Fitting a nanobody to the chemotaxis protein CheW

A protein surface that mixes charged and oily side chains poses an awkward problem: a binder has to cover the oily ones without burying any charge unpaired. This site on CheW from Nevskiaceae is such a surface, made mostly of strands where valines lie among acidic and basic residues.

The target sequence: MSGARRDDQSLSRWVCFELAGQLYGLPISGVQEVLADISIEPVPGTTPLVLGVINLRGNVVTVLDLRRHFGFPAVQDAQTRIIVVDHGSEALGLCVDRVADVRKLAEGAIKPAPAAGGGAAEAGIRGMVSRSGELLTLLDPARLLAELPLLV

The starting nanobody: QVQLQESGGGLVQAGDSLRLSCAASGRTEGIKTMGWFRQAPGKEREFVAGIRWSGGSTHYADFVKGRFTISRDNVKNTVYLQMNSLKPEDTAVYYCAARSLDLDPTDELNFQYWGQGTQVTVSS

Co-folded model of the target and the binder:
């Protein structure tokens, strides 16, 4: 494990992506892959959060609309990506506007969200990092995915 | 999960050749790029060479361009690093790495999976 002994705090890597012009991050350890140009098949009887399913090499993977989760209108275009993440023994797809980069962050640099409490925790927000005028909202996948209303 | 296993390291003399191998196993179908990094004692880990799964395009660090060749066996899910005209400054631990992200293939932060490394020692 290179570089871990440079600081007193653990460093972690985050896959950074955009929703409505704002930056978010997911822990890289839970990310399986990022997909482009894949058809999402709608599924009746699901909430608006559920965009549908994809066939990933013979496996059915449910795809969620993170824009809808955070209260943004649904939008897909040529930059749209699906981030495939671990969810228990299965995988879920998270539809995002684009994938930006991977960043290494110290745990001590993560600040609580300004609206911390039921709202931020319910939305799956771990915290925030501000760097060079950019705000990065860090997500907690376990909380983000645990209580989603998938069926109507 | 993807697991990577390097082999082929060892002690050689300056001017010799060596071929490193890296076998990928597990959920390999999503891999976009595989490559090699190295870390000499007291130095930062640095990119050596990379090869894309689709199309087979290659990228090389400037310091090894022309001496090293990366290749892939599509059937065995294995990548190779052929290292020719080795110099003492090539002495390092060589790490195989793989990524399933569509990001800059030369930045080590973008590689999700790493092998344990194989030692290459080049004596004069």
């Amino acid at each position: 494990m290179s570089g871990a002994r440079r600081d007193d705090q653990s460093l972690s890597r985050w896959v950074c992506f955009e929703l409505a012009g704002q930056l978010y991050g997911l822990p890289i350890s839970g990310v399986q892959e990022v997909l482009a140009d894949i058809s999402i098949e709608p599924v009746p009887g699901t909430t608006p959060l559920v965009l549908g399913v994809i066939n990933l090499r013979g496996n059915v993977v449910t795809v969620l609309d993170l824009r809808r989760h955070f209260g943004f209108p649904a939008v897909q275009d040529a930059q749209t990506r699906i981030i495939v993440v671990d969810h228990g023994s299965e995988a879920l797809g998270l539809c995002v506007d684009r994938v930006a980069d991977v960043r290494k962050l110290a745990e001590g640099a993560i600040k609580p969200a300004p609206a911390a409490g039921g709202g931020a925790a319910e939305a799956g927000i771990r915290g925030m990092v501000s760097r060079s005028g950019e705000l990065l909202t860090l997500l907690d996948p376990a909380r983000l995915l645990a209580e989603l209303p998938l069926l109507v | 999960q993807v697991q990577l296993q390097e082999s082929g390291g060892g002690l050689v003399q300056a001017g010799d050749s060596l071929r490193l191998s890296c076998a990928a196993s597990g959920r390999t179908e999503g891999i976009k790029t595989m490559g090699w990094f190295r870390q000499a004692p007291g130095k930062e880990r640095e990119f050596v060479a990379g090869i894309r799964w689709s199309g087979g395009s290659t990228h090389y660090a400037d310091f090894v361009k022309g001496r090293f060749t990366i290749s892939r066996d599509n059937v065995k899910n294995t990548v190779y690093l052929q290292m020719n005209s080795l110099k003492p400054e090539d002495t390092a631990v060589y790490y195989c790495a793989a990524r399933s992200l569509d990001l800059d293939p030369t930045d080590e932060l973008n590689f999700q999976y790493w092998g344990q490394g194989t030692q290459v020692t080049v004596s004069s």

Every structure and binding outcome here was computed rather than measured. Residues are numbered sequentially along each chain, not by an antibody scheme. Each round made substitutions in the best design so far, called the reference.

Round one changed serine 100 to asparagine and asparagine 110 to tyrosine, both in CDR3, the nanobody's third binding loop. The starting design could not be placed reliably on CheW, so its residues had no assignable contacts. Modelled with the target, the variant seemed a weaker binder. Its placement was also uncertain, leaving the result unexplained.

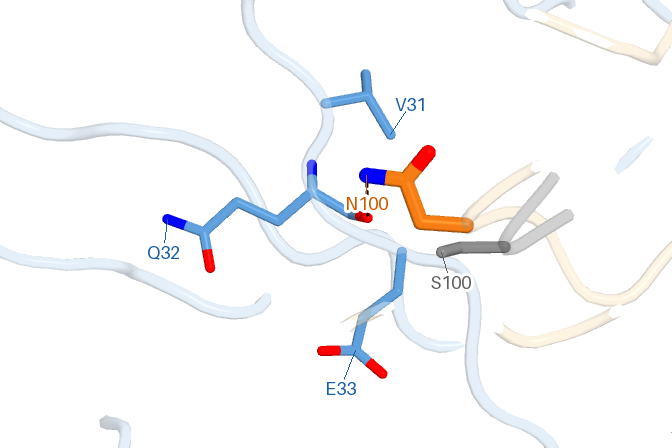
Serine 100 to asparagine, with the old side chain gray, the new one orange, and target Val31, Gln32 and Glu33 blue. These views use one predicted model apiece and draw its polar contacts as dashes; the text follows the consensus of the predictions, so the two can differ.

Round two, also in CDR3, changed leucine 101 to threonine and asparagine 110 to serine. The variant was predicted to lose affinity. Both side chains became smaller, but no dependable structure showed whether that mattered.

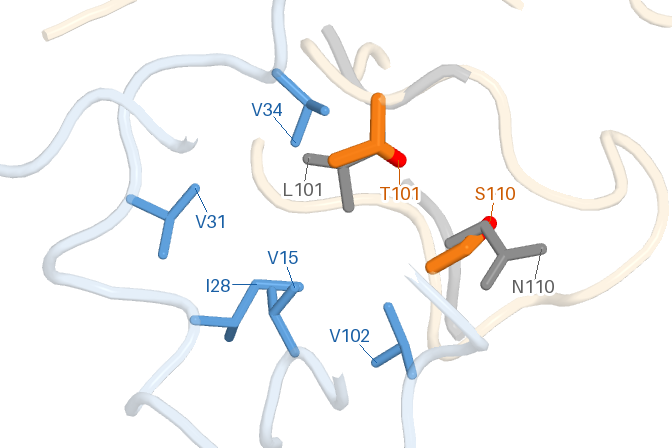
Leucine 101 to threonine and asparagine 110 to serine, with target Val15, Ile28, Val31, Val34 and Val102.

Round three changed asparagine 110 to isoleucine alone. Against the reference, it lost on predicted affinity. Trading an amide for a hydrocarbon left the nanobody's position unresolved.

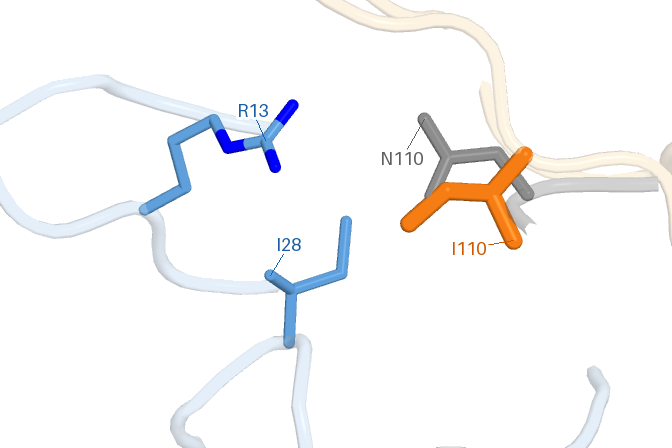
Asparagine 110 to isoleucine near target Arg13 and Ile28, with the old binder overlaid on the new pose.

Round four changed glutamate 108 to threonine, removing a negative charge from CDR3. Its computed affinity came out behind the reference, again without trustworthy contacts to say why.

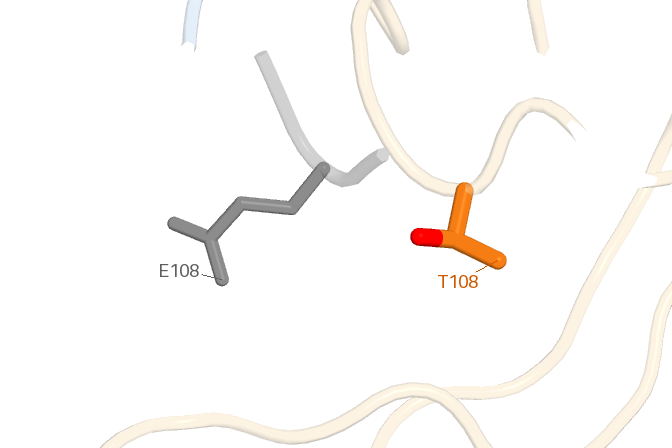
Glutamate 108 to threonine, with the old binder overlaid and no target residue near enough to draw.

Round five changed glutamate 29 to phenylalanine in the first binding loop, CDR1, and asparagine 110 to aspartate. With this pair included, the binder was expected to underperform the reference. The complex remained too uncertain to interpret.

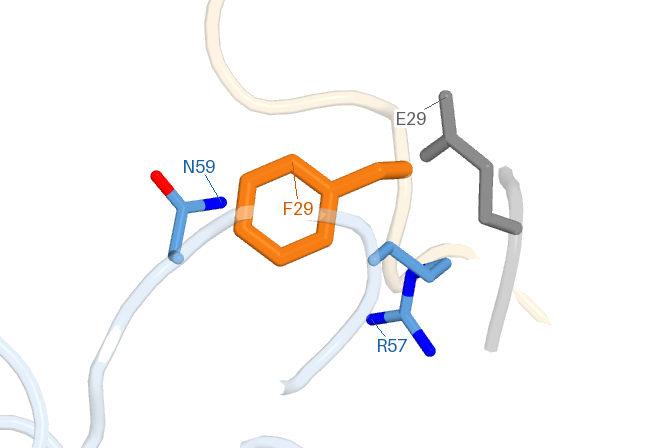
Glutamate 29 to phenylalanine, with target Arg57 and Asn59.

Round six changed serine 100 to leucine. In the modelled complex, the variant appeared to bind more weakly. The larger, oily side chain brought no well-defined way of docking.

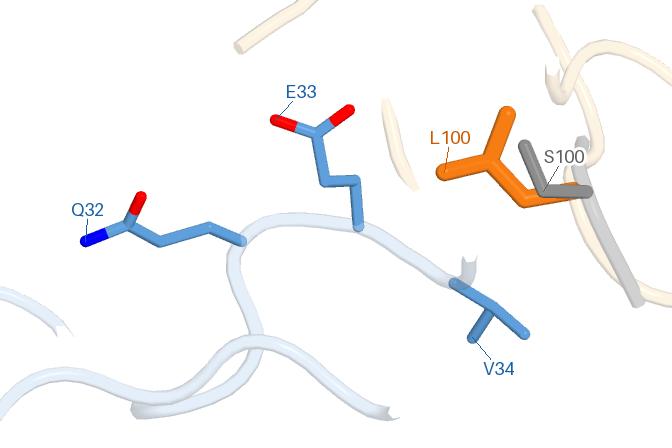
Serine 100 to leucine near target Gln32, Glu33 and Val34, with the old binder overlaid.

Round seven changed glutamate 29 to aspartate and serine 100 to alanine. The variant was predicted to gain affinity and became the reference. The nanobody now had a credible position: its Asp29 formed a salt bridge with target Arg57, while its Ala100 rested against target Glu33 and made a backbone-to-backbone hydrogen bond with target Val34. A small methyl group may let the two backbones approach closely, though neither substitution was tested alone.

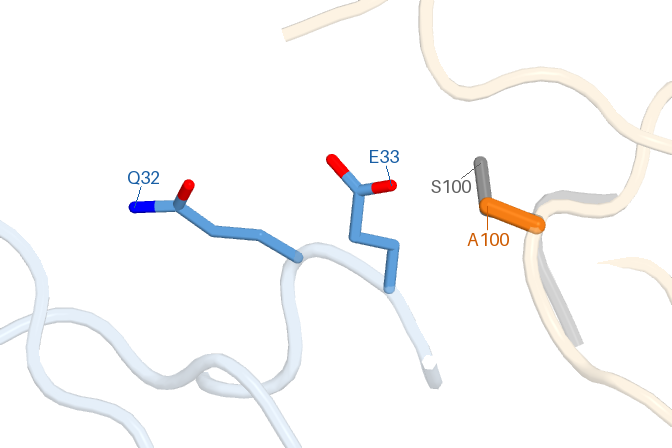
Serine 100 to alanine, with target Gln32 and Glu33.

Round eight changed arginine 27 to histidine in CDR1, where the arginine had leaned on target Gln32. The variant lost heavily to the reference on predicted affinity. It no longer docked convincingly, perhaps because the shorter, mostly neutral histidine could not replace arginine's reach or charge.

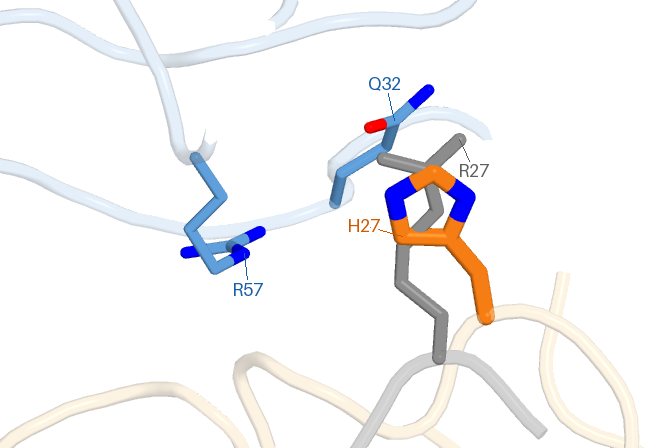
Arginine 27 to histidine, with target Gln32 and Arg57.

Round nine changed glycine 30 to leucine in CDR1 and leucine 109 to valine in CDR3. Gly30 had grazed target Glu33 and Arg57. Leu109 had nestled against target Arg13, Val102 and Lys104, its backbone hydrogen bonding to that arginine. Computed affinity came out far behind the reference, and the pose became unreliable. Crowding at 30 or valine's branching near the backbone at 109 could have been responsible.

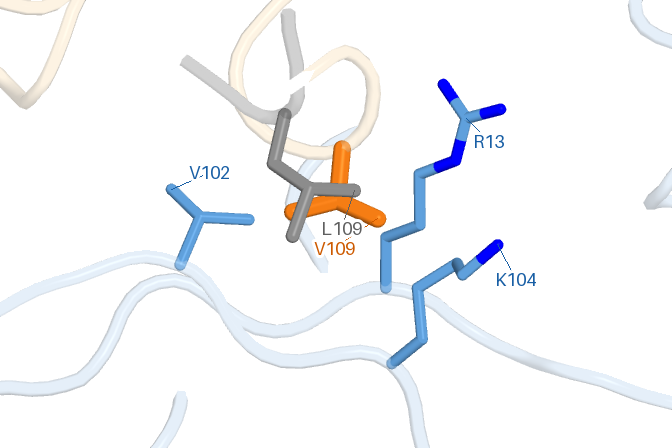
Leucine 109 to valine, with target Arg13, Val102 and Lys104.

Round ten changed aspartate 29 back to glutamate and phenylalanine 111 to tyrosine in CDR3. Asp29 had paired with target Arg57, and the Phe111 backbone had hydrogen bonded to target Arg13. Modelled with CheW, the variant seemed a stronger binder, and both substitutions were carried forward. Tyr111 kept the backbone bond, but Glu29 touched Arg57 without a salt bridge. Binder Lys32 also lost a hydrogen bond to the target's Val34 backbone, and binder Asp102 a salt bridge with target Arg81. These contacts did not explain the gain.

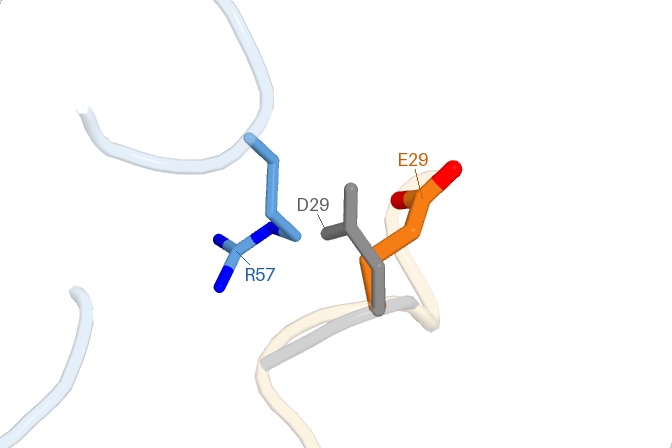
Aspartate 29 to glutamate, with target Arg57.

Round eleven changed leucine 109 to tyrosine and tyrosine 113 to tryptophan, both in CDR3. Leu109 had lain against target Arg13, Val102 and Lys104, while Tyr113 had only brushed target Gln32. The variant was predicted to lose affinity. Tyr109 hydrogen bonded to Lys104 but gave up the Val102 contact and the backbone bond to Arg13, and Trp113 merely skimmed target Val31 and Gln32. Binder Lys32 traded its salt bridge with target Glu33 for a bond to the Val34 backbone, and binder Leu101 reached target Val15. The losses may have outweighed these additions.

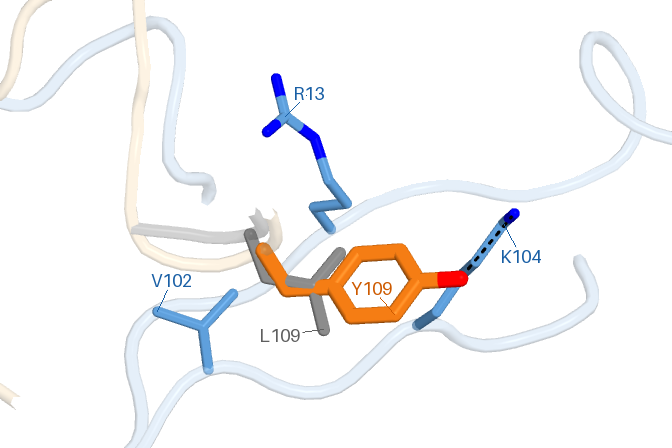
Leucine 109 to tyrosine, with target Arg13, Val102 and Lys104.

Round twelve changed lysine 32 to asparagine in CDR1 and asparagine 110 to leucine. Lys32 had held the salt bridge with target Glu33, and Asn110 had scarcely met target Val102. Against the reference, the variant lost by a wide margin on predicted affinity. Its placement became uncertain, plausibly because the charge pair was gone, although the leucine may have contributed.

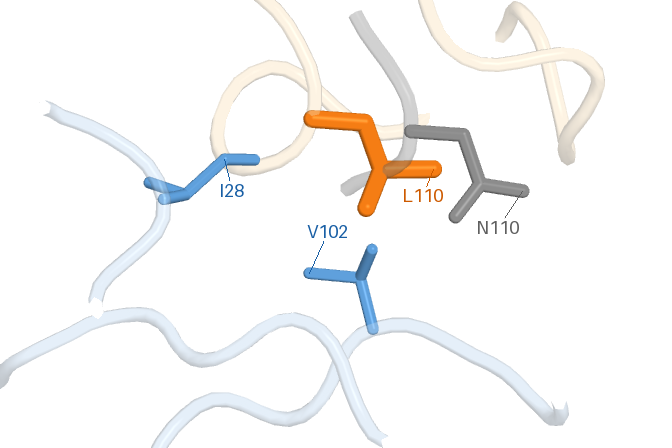
Asparagine 110 to leucine, with target Ile28 and Val102.

Round thirteen changed arginine 99 to glutamine, at a CDR3 position with no consistent target contact. Its computed affinity came out far ahead, making it the reference. Gln99 had no lasting contact either, but binder Glu29 gained a salt bridge with target Arg57. The effect was presumably indirect, with the removal of a positive charge altering the loops' shape or electrostatics.

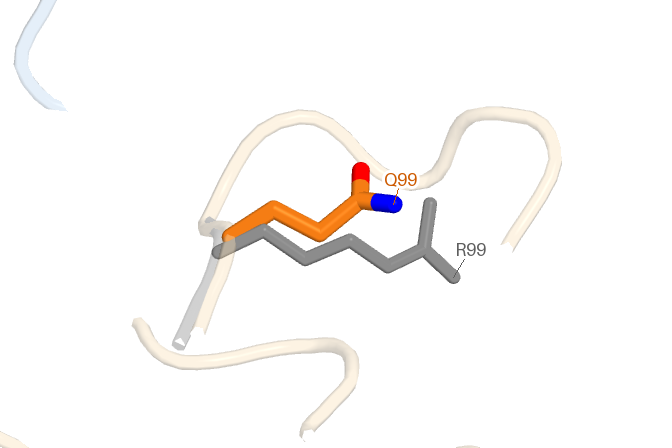
Arginine 99 to glutamine, with no target residue near enough to draw.

Round fourteen changed alanine 100 to valine and asparagine 110 to leucine. Ala100 had touched target Glu33 and bonded to the Val34 backbone, while Asn110 had grazed target Asp101 and Val102. With these substitutions, the binder was expected to fall far short of the reference. Leu110 packed against Val102 and Val100 still met Glu33, but the backbone bond disappeared. So did the Lys32 salt bridge and the contacts of binder Leu101 and Leu103 with target Val34 and Val99, respectively. Extra bulk at either position may have displaced the loop.

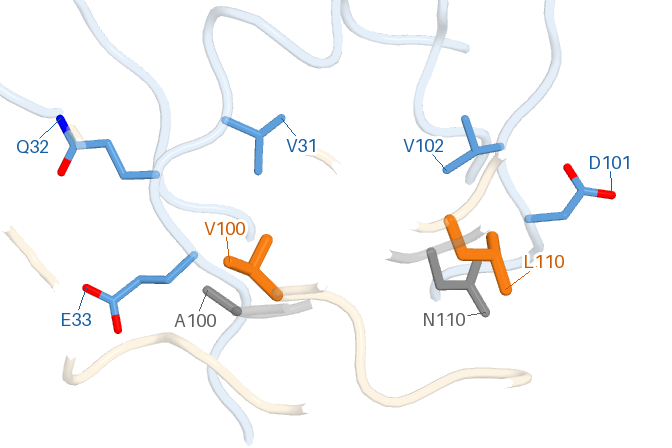
Alanine 100 to valine and asparagine 110 to leucine, with target Val31, Gln32, Glu33, Asp101 and Val102.

Round fifteen changed glycine 30 to alanine and leucine 109 to proline. Gly30 had lightly touched target Glu33 and Arg57, and Leu109 had covered target Val102 and Lys104 while bonding to Arg13. The modelled variant seemed about the same as a binder, so the reference stayed. Pro109 preserved those contacts, consistent with proline's carbonyl still accepting a hydrogen bond, and Ala30 settled against Glu33. Binder Glu108 gained a salt bridge with Lys104, and binder Asn110 a bond to the Val102 backbone, possibly offset by the loss of Glu29's salt bridge.

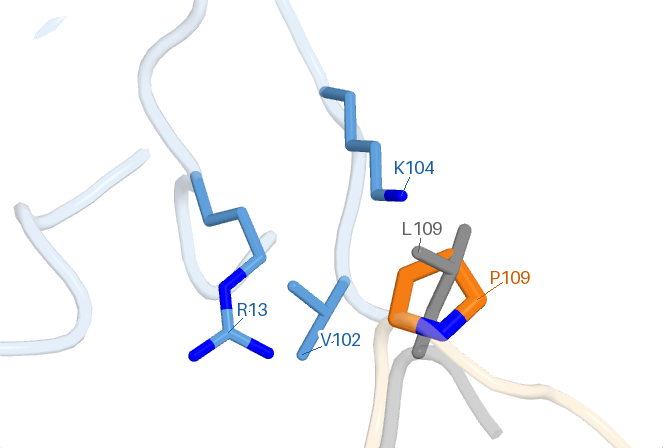
Leucine 109 to proline, with target Arg13, Val102 and Lys104.

Round sixteen changed alanine 100 to valine and leucine 103 to proline in CDR3. Ala100 had engaged target Glu33 and Val34, and Leu103 had rested on target Val99 and Asp101. The variant was predicted to lose a great deal of affinity. No reliable pose remained: valine may have obstructed the backbone pairing, or proline may have bent the loop.

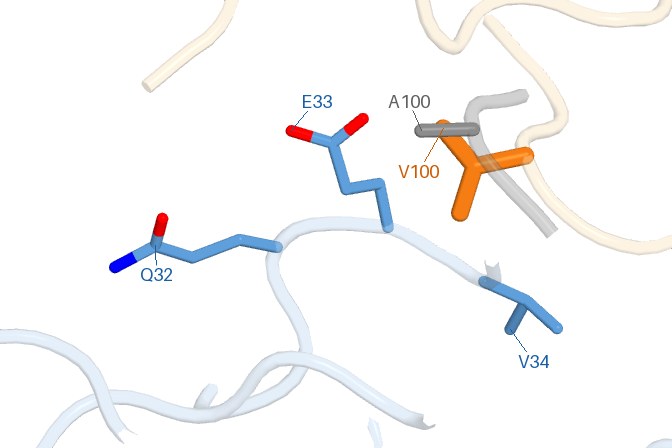
Alanine 100 to valine, with target Gln32, Glu33 and Val34.

The best design came from round thirteen, with a confidently modelled interface and far better predicted binding than the start. It carried arginine 99 to glutamine, serine 100 to alanine and phenylalanine 111 to tyrosine, position 29 having returned to glutamate.

Its sequence: QVQLQESGGGLVQAGDSLRLSCAASGRTEGIKTMGWFRQAPGKEREFVAGIRWSGGSTHYADFVKGRFTISRDNVKNTVYLQMNSLKPEDTAVYYCAAQALDLDPTDELNYQYWGQGTQVTVSS

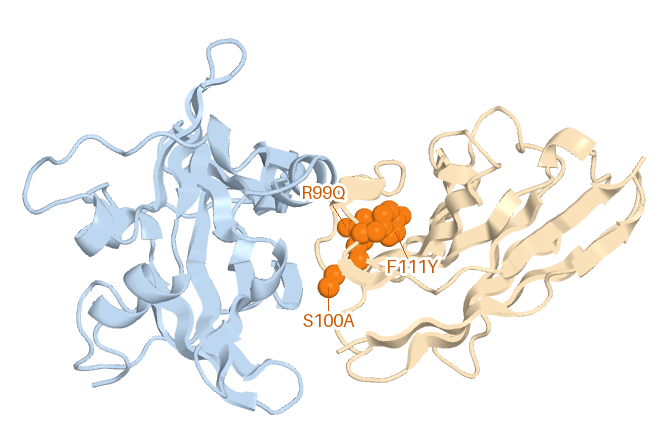
The whole final complex, with CheW pale blue, the nanobody pale orange, and side chains that differ from the start as orange spheres.

The predictions favored a binder that met CheW with backbone hydrogen bonds, supported by oily packing and charge pairs. In CDR3, Ala100 paired with the backbone of target Val34, the backbones of Leu109 and Tyr111 bonded to target Arg13, and Gln112 lay on target Ile28 while bonding to the Val31 backbone. Three binder leucines supplied packing: Leu101 on target Val34, Leu103 on Val99 and Asp101, and Leu109 on Val102 and Lys104. In CDR1, acidic Glu29 matched target Arg57, and basic Lys32 matched target Glu33.

Single substitutions gave the clearest predicted preferences: neutral glutamine over arginine at 99, arginine over histidine at 27 and, from uncertain structures, no leucine at 100, threonine at 108 or isoleucine at 110. Paired substitutions more tentatively favored keeping 30 and 100 small, retaining Lys32 and Leu103, choosing leucine or proline over valine or tyrosine at 109, and avoiding bulky hydrophobic side chains at 110.